Improving a Minibinder Against a FeoA-like Protein

The target is a ferrous iron transporter FeoA-like domain-containing protein from Halothiobacillus, possibly one domain of it: MLALSQLLSRSDTPAMPHTSSQHSHAPSASFGIGLAVRGSHVRVVGLTGEHPALAKRLEGMGIHAGSELEILQREGGALIVRIGSSRVALGAGMVHKIVVTAQS

The starting design is an 84-residue minibinder: SFNGEELEEIIRRLLRRGMGEYSLAMVRIIARAIEELKRMKESGASEEEIEDQKIFIRSVIEQAYEEYPEEAEELEREYREVAN

Here is the predicted structure of the unmutated complex.
Amino acid sequence: MLALSQLLSRSDTPAMPHTSSQHSHAPSASFGIGLAVRGSHVRVVGLTGEHPALAKRLEGMGIHAGSELEILQREGGALIVRIGSSRVALGAGMVHKIVVTAQS
Amino acid sequence: SFNGEELEEIIRRLLRRGMGEYSLAMVRIIARAIEELKRMKESGASEEEIEDQKIFIRSVIEQAYEEYPEEAEELEREYREVAN
């Protein structure tokens, strides 16, 4: 019954262009890698800001924008991830700064 | 192989130096990985599995050297006792 109230919201005629910018919780939205569940696959979007030393360190581990990671294990704020055939430990300081999207 | 007392002393030193939870997590990751290497050797894991574990342990210890080199050296010594 109350689900009909959402259908009636179409009677609100907005004067602005229809945009989804107000719905940042869409499933395809990017999120911090620390929120990824064990067993999931994610793709690196980038970092939460300008972190050139971290970017260099991650590149040395094989992690860059576009990298696909599998979440293997959590240890406190740290993660163990798989990149191709390799396992990498990411400390919580790195985890807090890495932005990803969900992958298949 | 780590015993519980050795791990706790490393953790206490890191805490006294003001190093936070992520440093502790990394120490725990290394210690667990060394214990798993020992279990793998005792259970007859393949050479490939053992080498993958060794590579992982060394990579995390290398990260540890950047932030807490004395503790990283201790962890490396424990690793070598198991790896040999």
């Amino acid at each position: 019954m109350l689900a009909l109230s959402q259908l009636l919201s179409r009677s609100d005629t907005p004067a602005m262009p229809h945009t989804s910018s107000q719905h940042s919780h869409a499933p395809s939205a990017s999120f911090g890698i620390g929120l990824a569940v064990r067993g999931s696959h994610v793709r690196v979007v980038g970092l939460t800001g300008e972190h050139p030393a971290l970017a260099k360190r991650l590149e040395g581990m094989g992690i860059h924008a576009g990298s696909e990671l599998e979440i293997l294990q959590r240890e406190g704020g740290a993660l163990i991830v798989r990149i191709g055939s390799s396992r990498v430990a990411l400390g919580a300081g790195m985890v807090h700064k890495i932005v990803v999207t969900a992958q298949s | 192989s780590f015993n519980g007392e050795e791990l706790e002393e490393i953790i206490r030193r890191l805490l006294r130096r003001g190093m936070g939870e992520y440093s502790l997590a990394m120490v725990r990751i290394i210690a667990r990985a060394i214990e798993e290497l020992k279990r793998m050797k005792e259970s007859g894991a393949s050479e490939e599995e053992i080498e993958d574990q060794k590579i992982f342990i060394r990579s995390v210890i290398e990260q540890a050297y950047e932030e807490y080199p004395e503790e990283a050296e201790e962890l490396e010594r424990e690793y070598r006792e198991v790896a040999n």

The site centres on target strands that carry the nonpolar A78, I80, V88, A89 and L90, along with the charged E75 and R87. Target loops add G76, G77 and G91, and target helices add R57, M61, A92 and M94. The binder faces this surface with its helices 2 and 3. Nothing here is measured: the structures and outcomes are all computed predictions. Each mutant is made from the best design so far and compared with it.

1. Q: Binder Y22, on helix 2, rests against target A92. If only mutants with better predicted binding are worth making, does Y22D qualify? A: It qualifies; predicted binding goes up, and Y22D is carried forward. D22 contacts target G91 and A92 and hydrogen-bonds to the backbone of A92. A short acceptor probably suits this exposed backbone better than a bulky ring does.

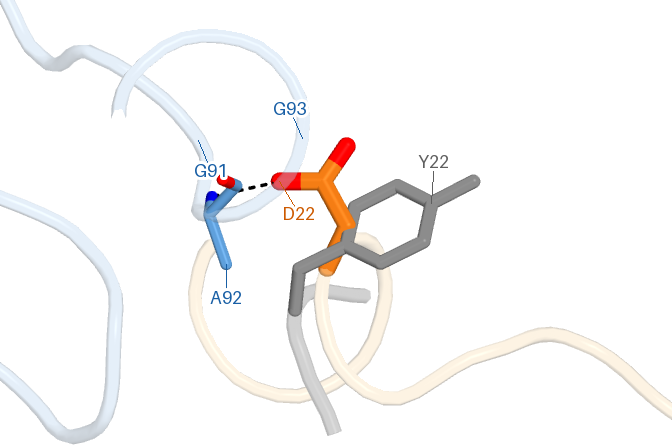
Y22D is shown near target G91, A92 and G93, with the old side chain gray, the new one orange and target residues blue. Here and below, any dashes link polar atoms that lie close in one sampled model; the description keeps to bonds found in a majority of the models.

2. Q: Binder D22 holds that backbone hydrogen bond, and F56, on helix 3, lies across target I80, R87, V88 and A89. Does D22L+F56S make a weaker binder? A: Yes, far weaker in the prediction, so it is dropped. No reliable pose emerges. Losing the hydrogen bond, the ring's nonpolar contact or both could be responsible.

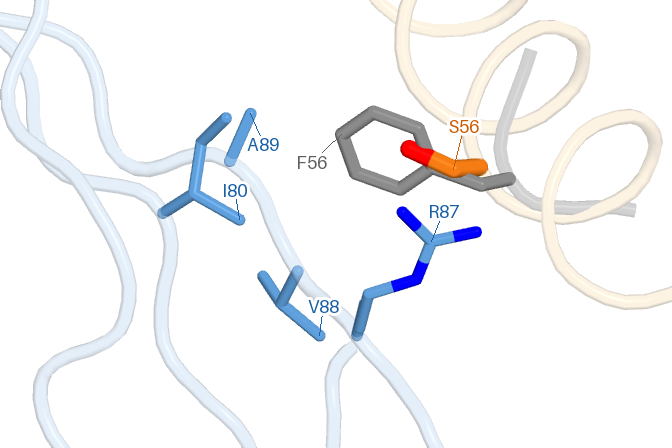
F56S is laid onto the earlier design's pose, beside target I80, R87, V88 and A89.

3. Q: The same binder ring covers target I80 and R87 through A89, and F56Y adds a hydroxyl to it. Is predicted binding increased, decreased or unchanged? A: Greatly decreased, and F56 stays. The mutant cannot be placed on the target with confidence. This largely nonpolar patch may have neither room nor a partner for the hydroxyl.

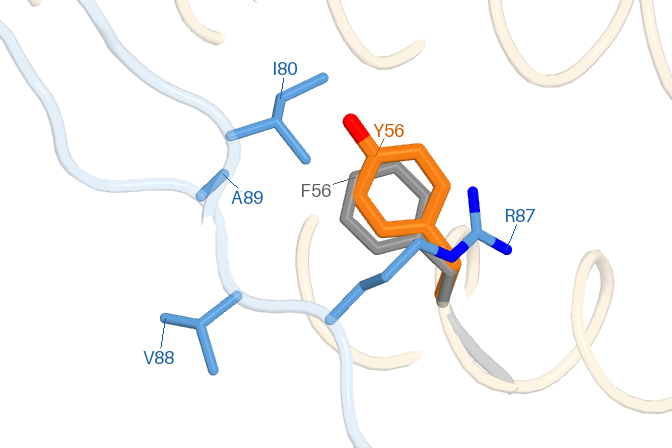
F56Y is overlaid on the earlier design's pose, with target I80, R87, V88 and A89.

4. Q: Binder M26, on helix 2, touches target A89, while binder D52, on helix 3, makes a salt bridge and a backbone hydrogen bond with target R87. Does M26A+D52W qualify as an improvement? A: It doesn't; predicted binding falls steeply, and both substitutions are discarded. There is no dependable pose to inspect. Trimming methionine may leave a gap, and tryptophan trades a charge for bulk, but their effects cannot be separated.

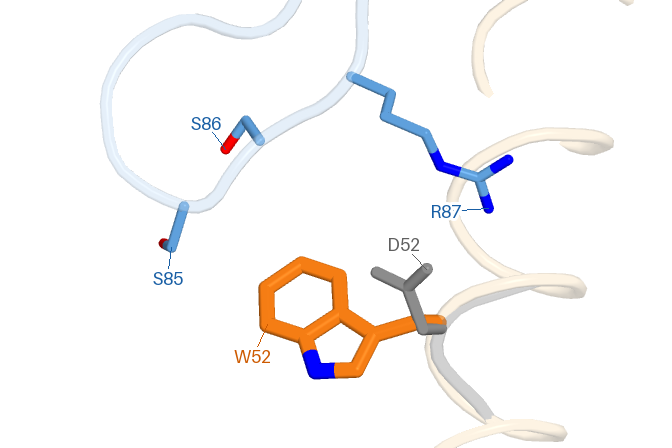
D52W is placed on the earlier design's pose, near target S85, S86 and R87.

5. Q: Binder D22 meets target G91 and A92, and binder M26 meets target A89. Does D22P+M26W weaken the binder? A: Yes, it is predicted to be much weaker and is set aside. W26 still reaches target A89, but P22 makes no lasting contact. Proline cannot supply aspartate's side-chain hydrogen bond, a plausible cause, although tryptophan's size may also matter.

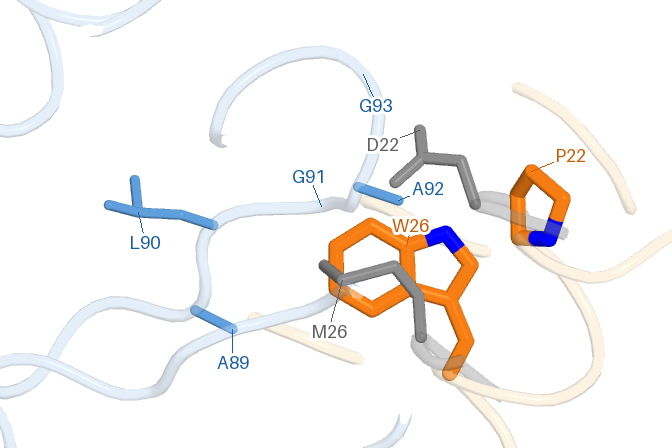
D22P+M26W is shown with target A89, L90, G91, A92 and G93.

6. Q: Binder R28, on helix 2, lies against target E75, and binder D52 pairs with target R87. How would you classify predicted binding for R28K+D52N: increased, decreased or unchanged? A: Essentially unchanged, so the best design so far stands. K28 keeps the contact with target E75, while N52 only grazes target R87. Lysine seems an adequate stand-in and the salt bridge dispensable, unless opposite effects cancel.

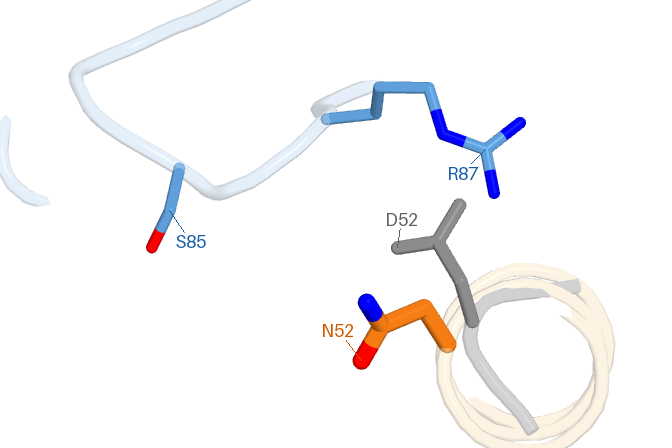
D52N is shown beside target S85 and R87.

7. Q: Binder E66, on helix 3, forms a salt bridge with target R57. On a budget that covers only improvements, does E66L qualify? A: It qualifies; computed binding goes up, and E66L is kept. L66 only brushes target R57, and binder D52 loses its backbone hydrogen bond to target R87, so the contacts do not explain the gain. Perhaps the salt bridge returns little for the water its charges must shed.

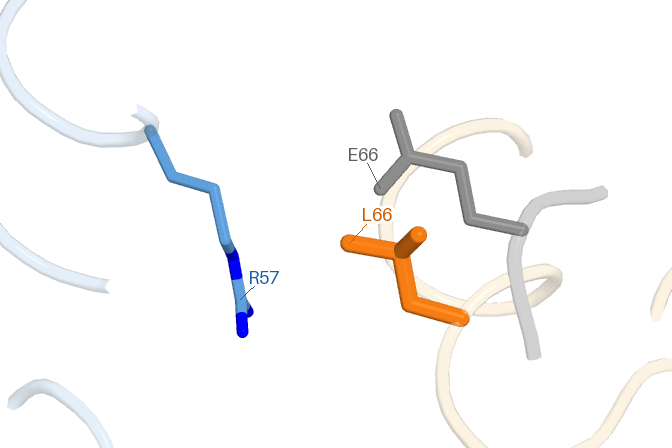
E66L is shown next to target R57.

8. Q: Binder F56 now sits against target I80, R87 and V88. Does F56L, which keeps the side chain nonpolar, make a weaker binder? A: Yes, predicted binding is far weaker, and F56 remains. The bound arrangement becomes uncertain. Taken with serine and tyrosine, this suggests that the patch needs a broad, flat ring without a polar tip, and that hydrophobicity alone is insufficient.

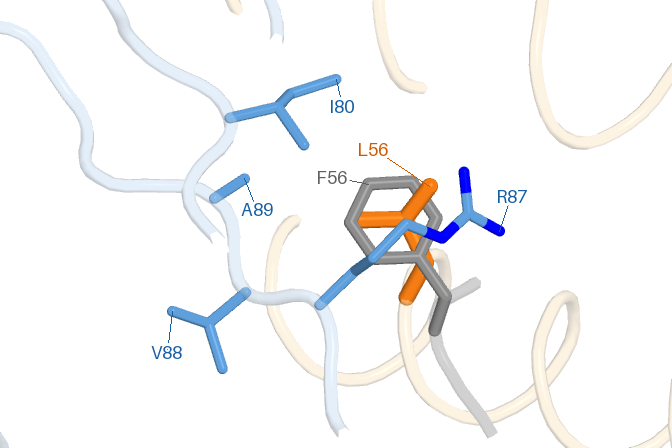
F56L is shown with target I80, R87, V88 and A89.

9. Q: Binder R28 leans on target E75, and binder L66 skims target R57. Does R28S+L66Q leave predicted binding increased, decreased or unchanged? A: Decreased, and neither is kept. S28 hardly reaches target E75, Q66 has no steady partner, and binder M26 loses target A89. Removing a positive charge near the glutamate is a plausible cost, though L66Q may contribute.

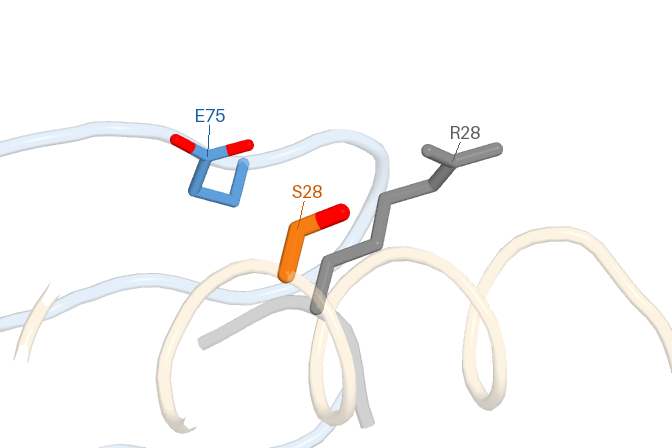
R28S is shown beside target E75.

10. Q: R28D alone changes the binder arginine that lies against target E75. Does it qualify as a gain? A: It doesn't; predicted binding drops sharply, and R28 stays. D28 puts a negative charge close to that of target E75. Repulsion in place of attraction is the likely reason, consistent with the tolerance of the lysine-bearing mutant.

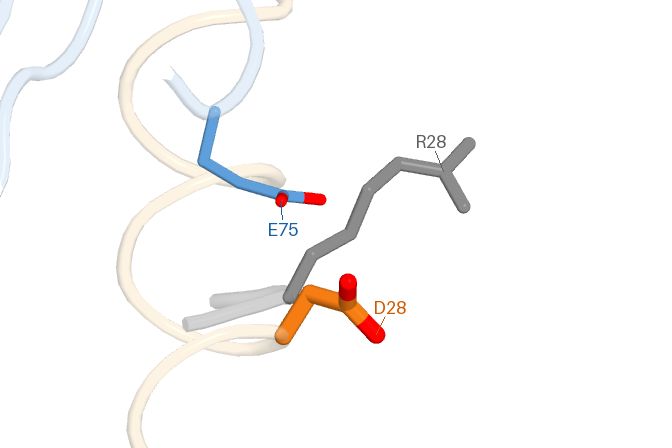
R28D is shown next to target E75.

11. Q: Binder Q53, on helix 3, hydrogen-bonds to target R87. Does Q53V make this a weaker binder? A: Yes, weaker as modelled, so Q53 is retained. V53 scarcely meets target R87, binder D52 loses its salt bridge to that arginine, and binder M26 leaves target A89. Binder E36 gains a salt bridge to target R87, but apparently this does not make up for the glutamine's hydrogen bond and the other losses.

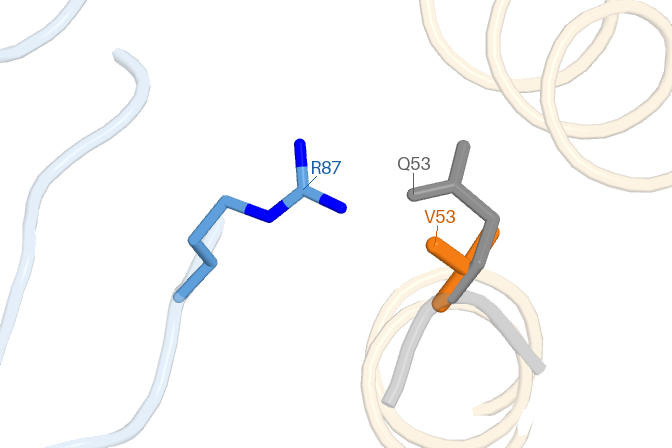
Q53V is shown with target R87.

12. Q: Binder A25, on helix 2, lightly touches target E75 and A78, and binder V60, on helix 3, rests on target A89. Is predicted binding for A25G+V60S increased, decreased or unchanged? A: Increased, and both go forward. G25 keeps the light contacts, and S60 just grazes target A89. Binder D22 gives up packing against target A92 and gains a backbone-to-backbone hydrogen bond with target G77. Binder M26 reaches target L90, and binder Q63 bonds to the backbone of target G91. Smaller side chains may let the helices settle closer, though neither substitution can be credited alone.

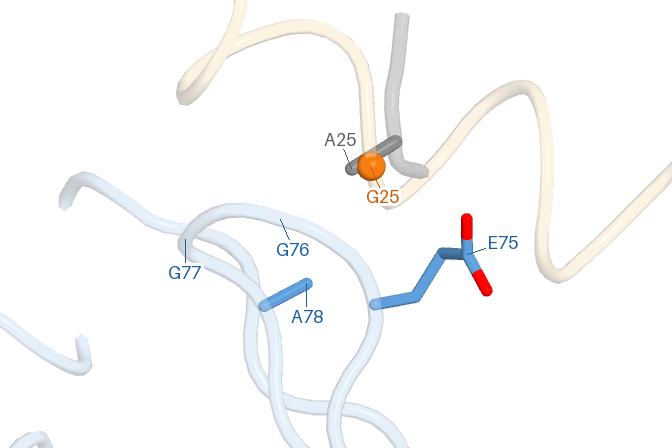
A25G is shown near target E75, G76, G77 and A78.

13. Q: Binder G25 sits just within reach of target E75 and A78, and binder D52 forms a salt bridge with target R87. If we can afford only improvements, does G25T+D52S qualify? A: It doesn't; predicted binding goes down, and the pair is dropped. T25 presses against target E75, and S52 merely brushes target S85. Binder D22 returns to target A92 and loses its bond to target G77, while binder M26 and R28 lose target L90 and E75, respectively. Threonine may undo the close fit, although the missing salt bridge could also count.

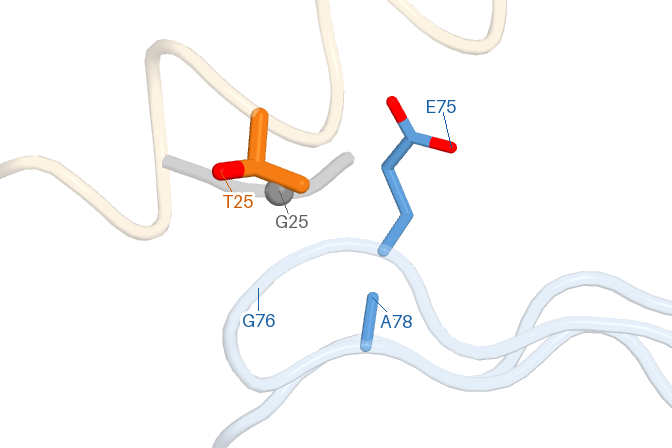
G25T is shown with target E75, G76 and A78.

14. Q: Binder R28 still lies along target E75, and R28M offers a long but uncharged side chain. Is the result a weaker binder? A: Yes, it is expected to be weaker, and R28 is kept. M28 preserves the contact with target E75, which suggests that charge matters beyond packing. Elsewhere, binder D22 loses its bond to target G77, binder M26 loses target L90, and binder I29 shifts from target A89 to A78.

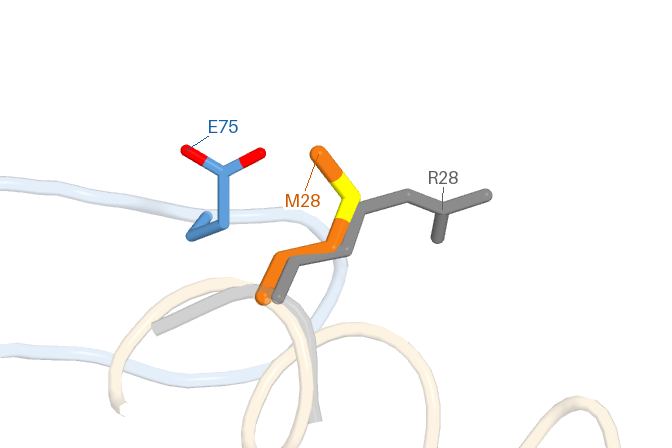
R28M is shown beside target E75.

15. Q: Binder M26 contacts target A89 and L90, while binder E67, on helix 3, now has only a faint contact with target G93. How would you classify predicted binding for M26L+E67T: increased, decreased or unchanged? A: Increased, and both substitutions are adopted. L26 rests against target G91, T67 has no persistent target contact, and binder I29 loses target A89. Leucine may fit well against the glycine, but the contacts offer no clear explanation, and either substitution could be responsible.

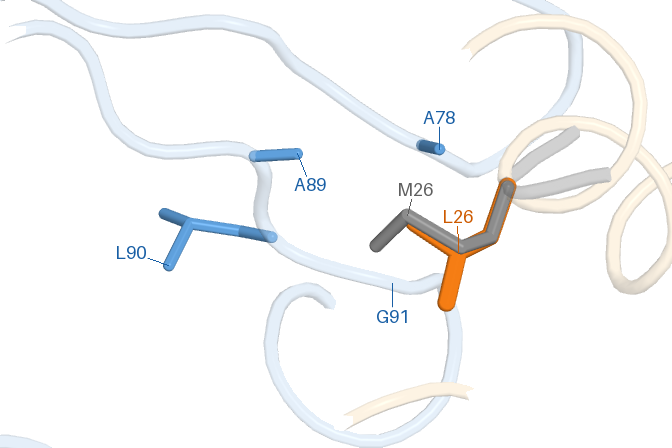
M26L is shown near target A78, A89, L90 and G91.

16. Q: Binder Q63, on helix 3, hydrogen-bonds to the backbone of target A89 and G91 and touches target L90 and M94. Does Q63Y qualify as an improvement? A: It doesn't; predicted binding goes far down, and Q63 stays. Y63 lies against target R57, M61, G91 and M94, but the backbone hydrogen bonds are gone. The ring's packing probably cannot replace an amide that both donates and accepts hydrogen bonds.

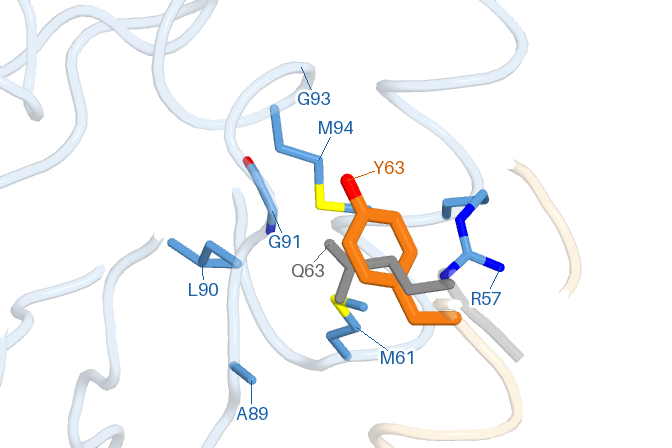
Q63Y is shown with target R57, M61, A89, L90, G91 and M94.

The best design overall is mutant 15, which carries Y22D+A25G+M26L+V60S+E66L+E67T. It is predicted to bind far better than the start, and its interface is modelled with confidence.

Its sequence is: SFNGEELEEIIRRLLRRGMGEDSLGLVRIIARAIEELKRMKESGASEEEIEDQKIFIRSSIEQAYLTYPEEAEELEREYREVAN

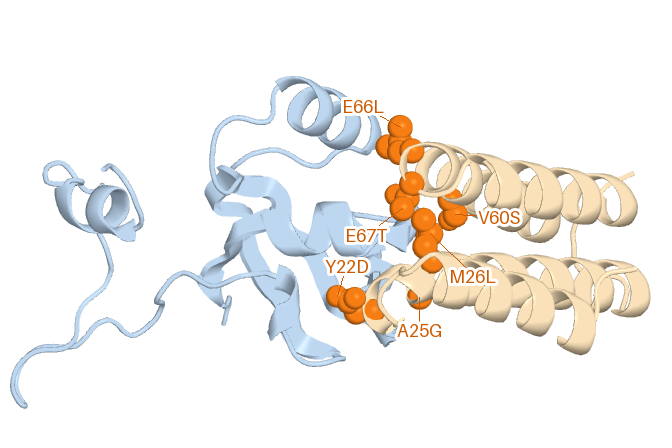
The whole final complex is shown with the target pale blue, the binder pale orange and the side chains that differ from the start as orange spheres.

What does this target want from a binder? On binder helix 3, the predictions favor phenylalanine at 56, over target I80 and R87 through A89. They also favor glutamine at 63, bonded to the backbone of target A89 and G91, and at 53, bonded to target R87. Not every salt bridge needs preserving: binder D52 seems replaceable by asparagine, and leucine does better than glutamate at binder position 66, beside target R57.

On binder helix 2, the predictions favor a positive side chain at 28, facing target E75, and aspartate over tyrosine at 22, whose backbone ends up bonded to target G77. Binder I29 rests on target E75 and I80, and binder R32 forms a salt bridge with target E75, but neither is tested by substitution. The small binder residues G25 and S60 are favored as a pair, as are L26 and T67.

The predictions argue against serine, leucine or even tyrosine at binder position 56, a neutral or especially an acidic residue at 28, and trading the hydrogen bonds at 53 or 63 for packing. With less certainty, they also argue against added bulk at 25.